Designing a nanobody against thioredoxin H2-2

This site on thioredoxin H2-2, from flowering plants (Mesangiospermae), poses a mixed chemical problem. Hydrophobic side chains from strands and a helix lie among glutamates, lysines and exposed backbone groups, so a binder has to cover the greasy surface without leaving polar atoms stranded away from water or a partner.

Target sequence: MMVINFTASWCGPCRTIEPAIKVLAAKFTDVIFVKIDVDELMSVSEEWKVQTMPTFVLVKKGMEVDKVVGAKKDELQRKIERQRF

Starting nanobody: QVQLQESGGGLVQAGGSLRLSCAASGRTSRSLLIGWFRQAPGKEREFVAAIVSRSGDTKYVDSVKGRFTISRDNSKNTVYLEMNSLKPEDTAVYYCGALEPSPSGDSSFFGFKYWGQGTQVTVSS

Backbone model:
């Protein structure tokens, strides 16, 4: 399972949640955490409108299975626990 | 559309090495992440390694860390998987895939939409 963190250097909430993401990555060693800058996303998708950041996309077997919009660390942990099996 | 073609598979003894290649052509600019996956007989396709297209950051499944290395050559639009210290458990068809955003209702949907045909890796004991 993979968790894709769409983030930006100018995003205050993104910086605030980073310590919690590191804790989750250390706790769930079977989960791959990937960080992608939203500037790269905006250059390749016109469907991606400016939304709440950070956004986390949970990918299982090559497909999105869930998403967390915003710096919601408890929701992210719960969704990871549900999907990681 | 992006087209992906794997190469470099084959038969090797345990402890041996192989280098897989994933050549990309067509519209490659939409790919956020290039990943290697593998599928052993009777099992589901599993993640092996990935490289982030813009930053070059790499990620690996734990079972291959220290043995496999993913890299890229942007001048050739090619991603490589160097596989060392191969084990019989690494026997599988290896696929490369490209992660791209897709529209889904009010927001983007993300998935590995494009896959190569696969290359067989067989590790004998």
């Amino acid at each position: 399972m993979m968790v894709i963190n769409f983030t930006a250097s100018w995003c205050g909430p993104c910086r605030t949640i980073e310590p919690a993401i590191k804790v989750l990555a250390a706790k769930f060693t079977d989960v791959i955490f990937v960080k992608i800058d939203v500037d790269e996303l905006m250059s390749v998708s016109e469907e991606w409108k400016v939304q709440t950041m950070p956004t986390f996309v949970l990918v299982k077997k090559g497909m999105e299975v869930d998403k967390v919009v915003g710096a919601k660390k408890d929701e992210l942990q719960r969704k990871i626990e549900r999907q990681r099996f | 559309q992006v087209q992906l073609q794997e190469s470099g598979g084959g038969l090797v003894q345990a402890g041996g090495s192989l280098r897989l290649s994933c050549a990309a052509s067509g519209r490659t600019s939409r790919s956020l992440l290039i990943g290697w996956f593998r599928q052993a007989p009777g099992k589901e396709r599993e993640f092996v390694a990935a490289i982030v297209s813009r930053s070059g950051d790499t990620k690996y499944v734990d079972s291959v860390k220290g043995r496999f290395t993913i890299s890229r050559d942007n001048s050739k639009n090619t991603v490589y998987l160097e596989m060392n210290s191969l084990k019989p458990e690494d026997t599988a068809v290896y696929y490369c895939g490209a992660l791209e955003p897709s529209p889904s209702g009010d927001s983007s949907f993300f998935g590995f939409k494009y896959w190569g045909q696969g290359t067989q890796v067989t590790v004998s004991s």

All structures and effects on binding here come from computational prediction, and none from laboratory measurement. Numbering runs sequentially along each chain, with no antibody scheme. Mutations are always in the binder, and each design is compared with the parent sequence, meaning the best design so far.

The first design is p.Val52Tyr + p.Phe112Gly. Val52 in CDR2 grazes the target around Ile36, while Phe112 in CDR3 rests on target Met2 and Gly62 and shares a backbone hydrogen bond with that glycine. Against the parent sequence, it ranks far lower for predicted binding. No reliable pose emerges, so crowding at 52 and lost packing at 112 are only possibilities.

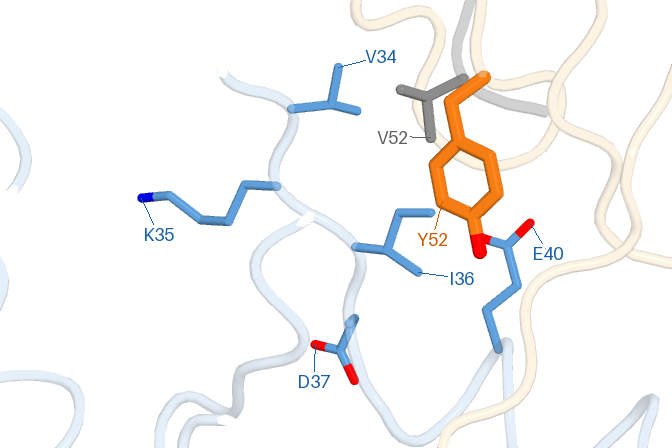
Close-up of p.Val52Tyr laid onto the parent's pose, with the old side chain gray, the new one orange and target residues, including Val34, Ile36 and Glu40, blue. Dashes in these pictures mark polar contacts in a single prediction; some don't hold up in repeat predictions, and the text doesn't count them.

In p.Leu32Val + p.Phe109Tyr, the CDR1 leucine starts against target Glu40, Leu41 and Val44, and the CDR3 phenylalanine against target Glu64. The binder's modelled hold is probably weaker. Val32 meets target Ile36 and Leu41, Tyr109 only skims the surface, and binder Leu33, Leu99 and Phe110 lose some packing, which suggests a looser fit.

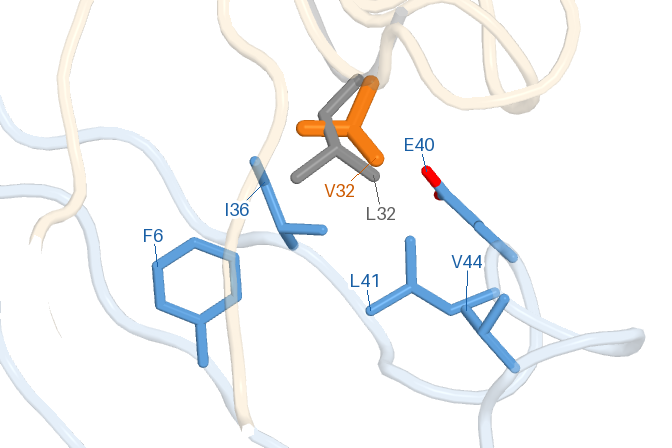
The p.Leu32Val mutation beside target Phe6, Ile36, Leu41 and Val44.

Next, p.Val52Glu + p.Arg54Asn changes the lightly engaged Val52 and its CDR2 neighbor Arg54, which lies against target Glu40 and hydrogen-bonds to it through its own backbone. Predicted engagement wanes sharply. The binder cannot be placed with confidence, though swapping a positive charge for a negative one near that glutamate may be unfavorable.

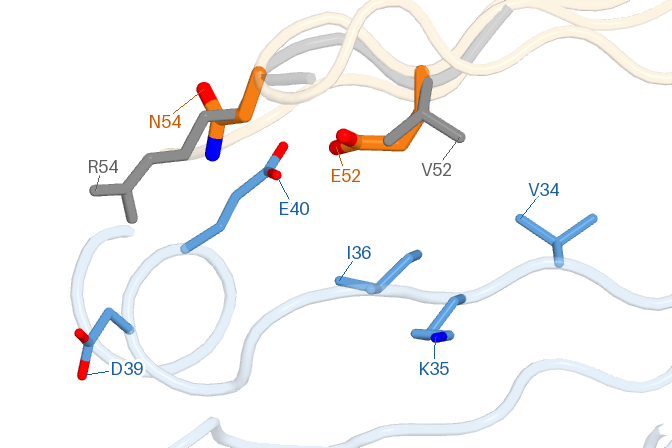
The p.Val52Glu + p.Arg54Asn design laid onto the parent's pose, near target Lys35, Asp39 and Glu40.

The pair p.Ser108Arg + p.Phe109Thr sits in CDR3. Ser108 touches target Trp48 and its backbone bonds to target Lys67, while Phe109 leans on target Glu64. With these mutations, binding is expected to increase, and this becomes the parent sequence. Those contacts survive, Arg108 adds target Glu47, and binder Phe112 reaches target Val59. A long cation plausibly suits this acidic edge, but either mutation could be responsible.

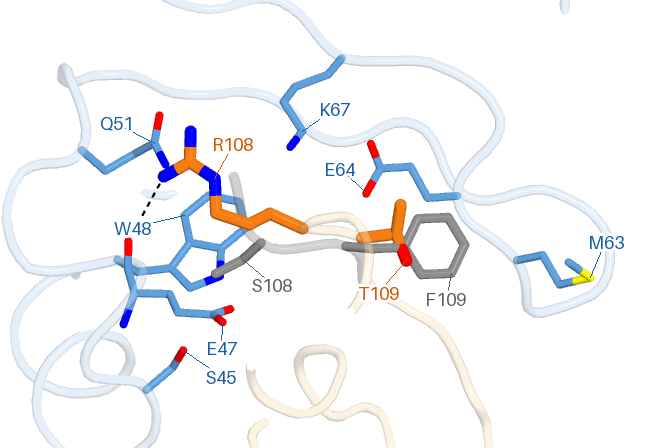
The p.Ser108Arg + p.Phe109Thr mutations with target Glu47, Trp48, Glu64 and Lys67.

Now take p.Lys59Met + p.Phe110Tyr. Lys59 in CDR2 contacts target Ile32 and hydrogen-bonds to the target Phe33 backbone. Phe110 in CDR3 nestles among target Phe6, Leu41, Trp48 and Val57, its backbone bonded to target Glu64. In predicted standing, this set underperforms the parent sequence. Met59 adds target Val34 but loses the hydrogen bond, and Tyr110 loses target Leu41. The added hydroxyl may sit poorly in so nonpolar a pocket.

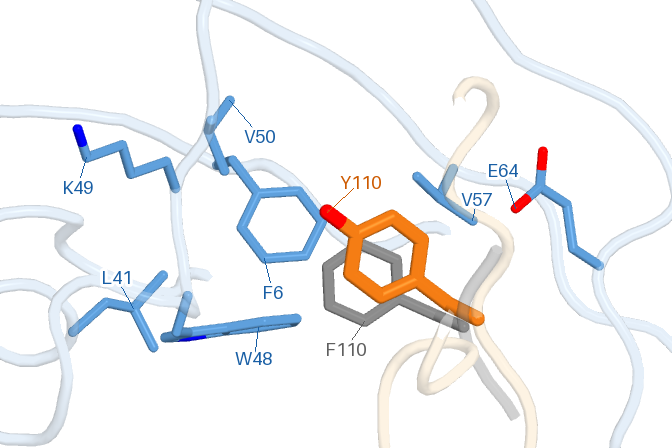
The p.Phe110Tyr mutation among target Phe6, Leu41, Trp48 and Val57.

With p.Arg54Asn + p.Phe112Leu, the residues replaced are the arginine on target Glu40 and the ring on target Met2, Val59 and Gly62. Following these mutations, the nanobody is predicted to bind much less tightly. There is no dependable pose, so contacts cannot explain the result.

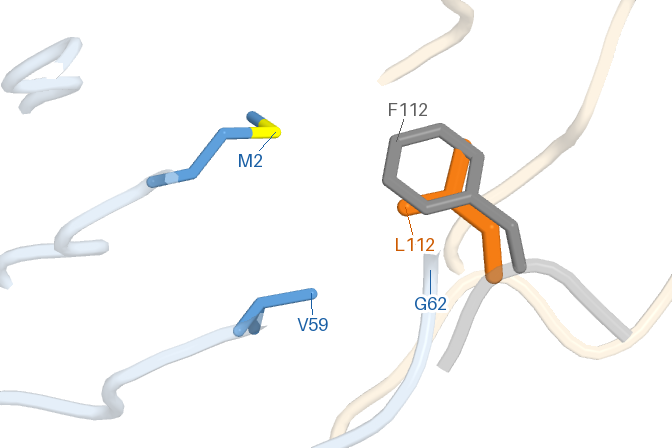
The p.Phe112Leu mutation with target Met2, Val59 and Gly62.

In p.Ser31Thr + p.Leu99Phe, the CDR1 serine initially brushes target Glu40 and the CDR3 leucine sits on target Ile4. Benchmarked against the parent sequence, the design ranks higher for predicted binding, and both mutations carry forward. Thr31 makes no lasting contact, whereas Phe99 spans target Ile4 and Val59, taking over the latter from binder Phe112. Better coverage of the hydrophobic strands is a likely reason, although the ring is not tested alone.

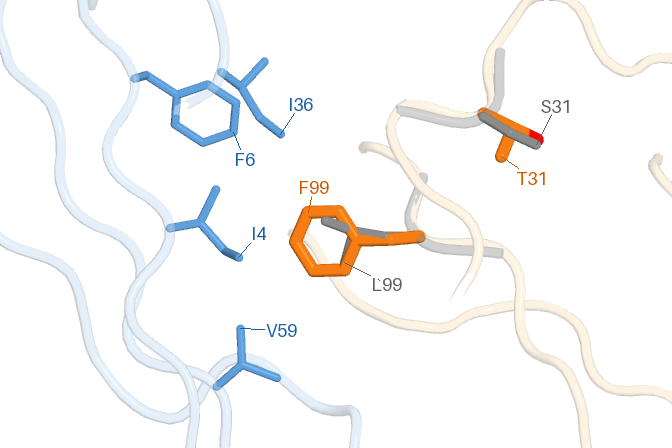
The p.Ser31Thr + p.Leu99Phe mutations with target Ile4, Phe6, Ile36 and Val59.

The design p.Ser29Gly + p.Phe110Val alters a CDR1 serine just touching target Val44 and the ring in the hydrophobic pocket. Its computed hold on the target is much weaker. Gly29 stays peripheral, and Val110 keeps target Trp48 and Val57 but gives up target Phe6, Leu41 and the backbone pairing with Glu64. Valine seems too short for the pocket, though glycine may also loosen CDR1.

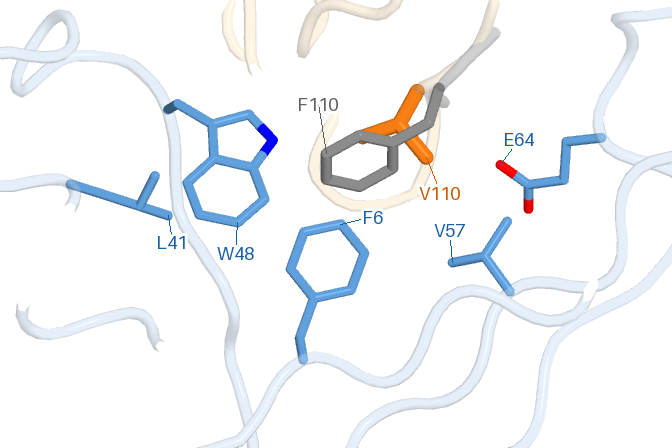
The p.Phe110Val mutation among target Phe6, Leu41, Trp48, Val57 and Glu64.

Then p.Arg108Tyr + p.Phe110Lys changes the same ring along with Arg108, which contacts target Trp48 and Lys67. Modelled engagement falls steeply. Tyr108 finds no stable partner, and Lys110 lies outside the pocket, skimming target Gly62 to Glu64. The cost of burying a charge probably contributes.

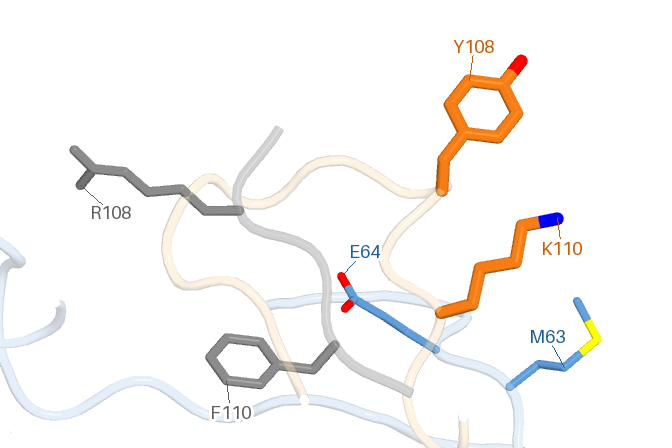
The p.Arg108Tyr + p.Phe110Lys mutations near target Met63 and Glu64, with the parent laid onto the new pose.

In p.Arg30Pro + p.Lys59Met, both original side chains hydrogen-bond to target backbone, Arg30 of CDR1 at target Val44 and Lys59 at target Phe33. Once both are replaced, binding is expected to decrease greatly. Pro30 hardly reaches the target, and Met59 lies on target Ile32 and Val34. Neither can donate the lost bonds, and proline may also distort the loop.

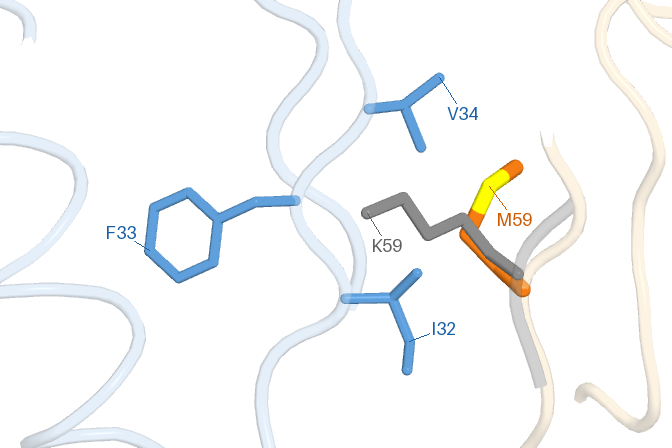
The p.Lys59Met mutation beside target Ile32, Phe33 and Val34.

The set p.Arg54Tyr + p.Phe99Ile replaces the arginine on target Glu40 and the ring across target Ile4 and Val59. It underperforms the parent sequence by a wide predicted margin. Tyr54 meets target Ile36 and Glu40 and bonds to the target Asp37 backbone, but Ile99 scarcely reaches target Ile4, and binder Phe110 loses its backbone pairing. The CDR3 losses apparently outweigh the new contacts.

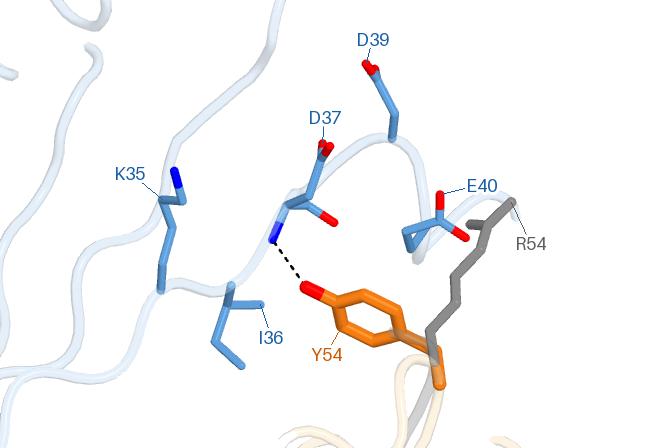
The p.Arg54Tyr mutation with target Ile36, Asp37 and Glu40.

With p.Ser53Lys + p.Phe99Met, that same ring changes alongside a CDR2 serine at the fringe of target Glu40. This binder is predicted to bind less tightly. Lys53 has no consistent contact, and Met99 keeps target Ile4 but loses Val59, suggesting that a flexible chain covers this patch less well than a ring.

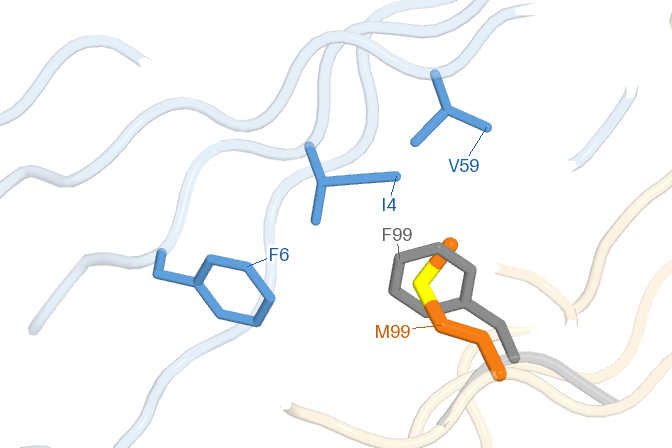
The p.Phe99Met mutation with target Ile4, Phe6 and Val59.

In p.Pro103Tyr + p.Gly111Arg, both CDR3 residues begin with glancing contacts, the proline to target Glu47 and the glycine to target Gly62. Compared with the parent sequence, the design ranks higher for predicted binding and replaces it. Tyr103 hydrogen-bonds to target Glu47, and Arg111 lies against target Met63. Binder Leu32, Leu33 and Arg108 also gain target Trp48, Met2 and Gln51, respectively. The benefit may come from putting underused positions to work while the core stays seated.

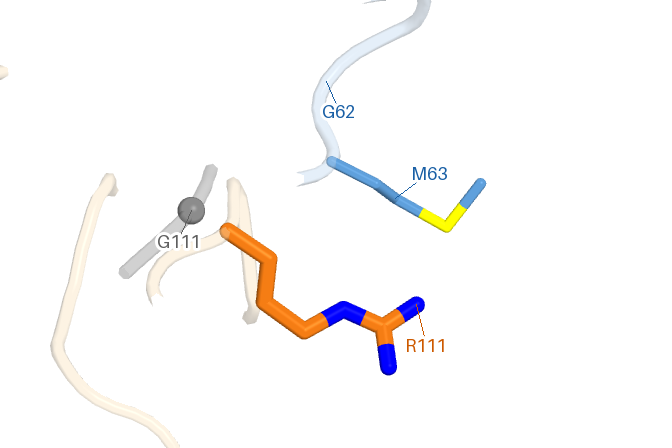
The p.Gly111Arg mutation beside target Gly62 and Met63.

Next is p.Arg30Asn + p.Lys59Met. In this parent, Arg30 forms a salt bridge with target Glu47, and Lys59 still bonds to the target Phe33 backbone. The predicted hold is weaker. Asn30 only grazes the glutamate, and Met59 again trades its hydrogen bond for contact with target Val34. Either polar loss could account for the drop.

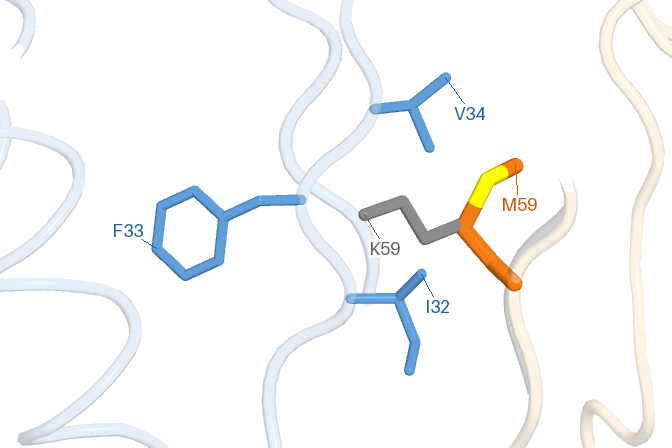
The p.Lys59Met mutation against target Ile32, Phe33 and Val34.

The pair p.Ser55Gln + p.Pro101Arg changes a CDR2 serine brushing target Glu40 and a CDR3 proline brushing target Glu47 and Trp48. Computed engagement wanes markedly. Gln55 now packs against target Glu40 and Arg101 against target Trp48, while CDR1 contacts reshuffle. The contacts do not explain so large a fall; perhaps the proline helps shape CDR3.

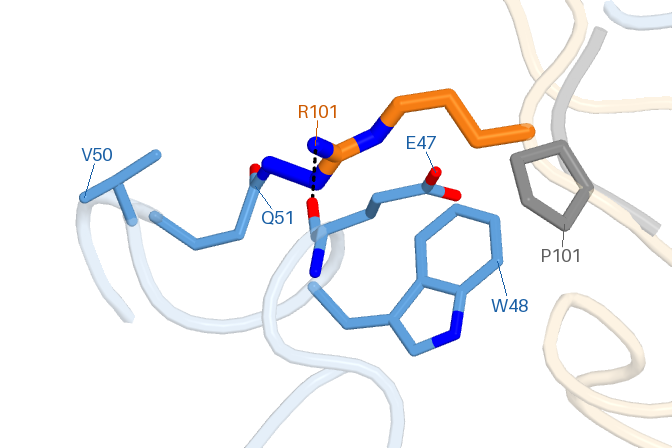
The p.Pro101Arg mutation near target Glu47, Trp48, Val50 and Gln51.

In p.Lys59Trp + p.Arg108Phe, the lysine starts on target Ile32 and Phe33, and the arginine hydrogen-bonds to target Gln51 and Lys67. With both changed, binding is expected to fall far below the parent's. Trp59 covers target Ile32 through Lys35 and keeps the hydrogen bond. Phe108 settles on target Val44 and Trp48 without the arginine's bonds, while binder Arg30 loses its salt bridge and Leu32 loses packing. The new rings may be displacing useful neighbors.

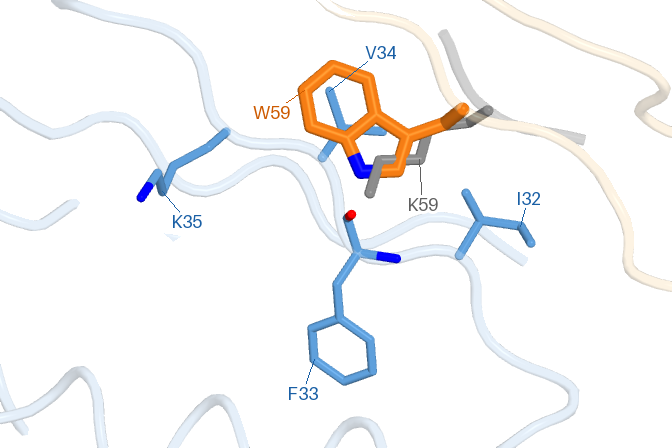
The p.Lys59Trp mutation along target Ile32, Phe33, Val34 and Lys35.

The set p.Thr109Pro + p.Phe110Leu replaces the threonine on target Glu64 and the ring among target Phe6, Trp48 and Val57. Its predicted standing is far below the parent sequence. Contacts with target Glu64 persist, but Leu110 and binder Leu32 no longer reach target Trp48, and binder Tyr103 loses its hydrogen bond. Leucine probably underfills the pocket, and proline may strain the loop.

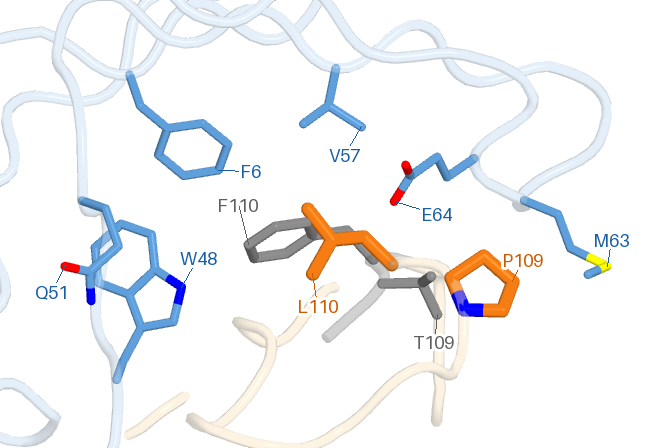
The p.Thr109Pro + p.Phe110Leu mutations with target Phe6, Trp48, Val57 and Glu64.

The best design overall is p.Ser31Thr + p.Leu99Phe + p.Pro103Tyr + p.Ser108Arg + p.Phe109Thr + p.Gly111Arg. It ranks far above the start for predicted binding, with a confidently modelled interface.

Final sequence: QVQLQESGGGLVQAGGSLRLSCAASGRTSRTLLIGWFRQAPGKEREFVAAIVSRSGDTKYVDSVKGRFTISRDNSKNTVYLEMNSLKPEDTAVYYCGAFEPSYSGDSRTFRFKYWGQGTQVTVSS

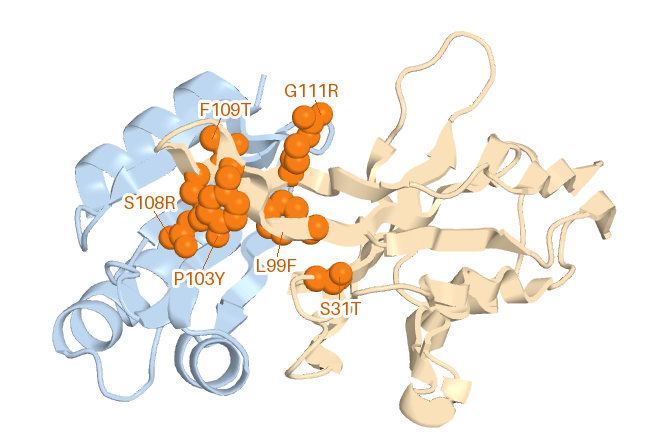
The whole final complex, with the target pale blue, the binder pale orange and side chains that differ from the start as orange spheres.

Because mutations always come in pairs, preferences at single positions remain inferences. The predictions favor a hydrophobic core built on CDR3 phenylalanines: Phe110 among target Phe6, Trp48 and Val57, Phe99 across target Ile4 and Val59, and Phe112 on target Met2. Binder Leu32, Leu33 and framework Phe47 extend that core, and the CDR3 backbone pairs with target Gly62 and Glu64.

Around the core, they favor long polar or charged side chains: binder Arg30 and Tyr103 at target Glu47, binder Arg54 at target Glu40, binder Lys59 at the target Phe33 backbone, binder Arg108 at target Gln51, and binder Arg111 on target Met63. Framework Glu44 forms a salt bridge with target Lys61, and threonine suffices at binder position 109.

The predictions disfavor designs that shrink the core rings, put a hydroxyl or charge at binder position 110, replace Val52 or Pro101 with something bulkier, or trade the rim's hydrogen bonds and charges for extra hydrophobic contact.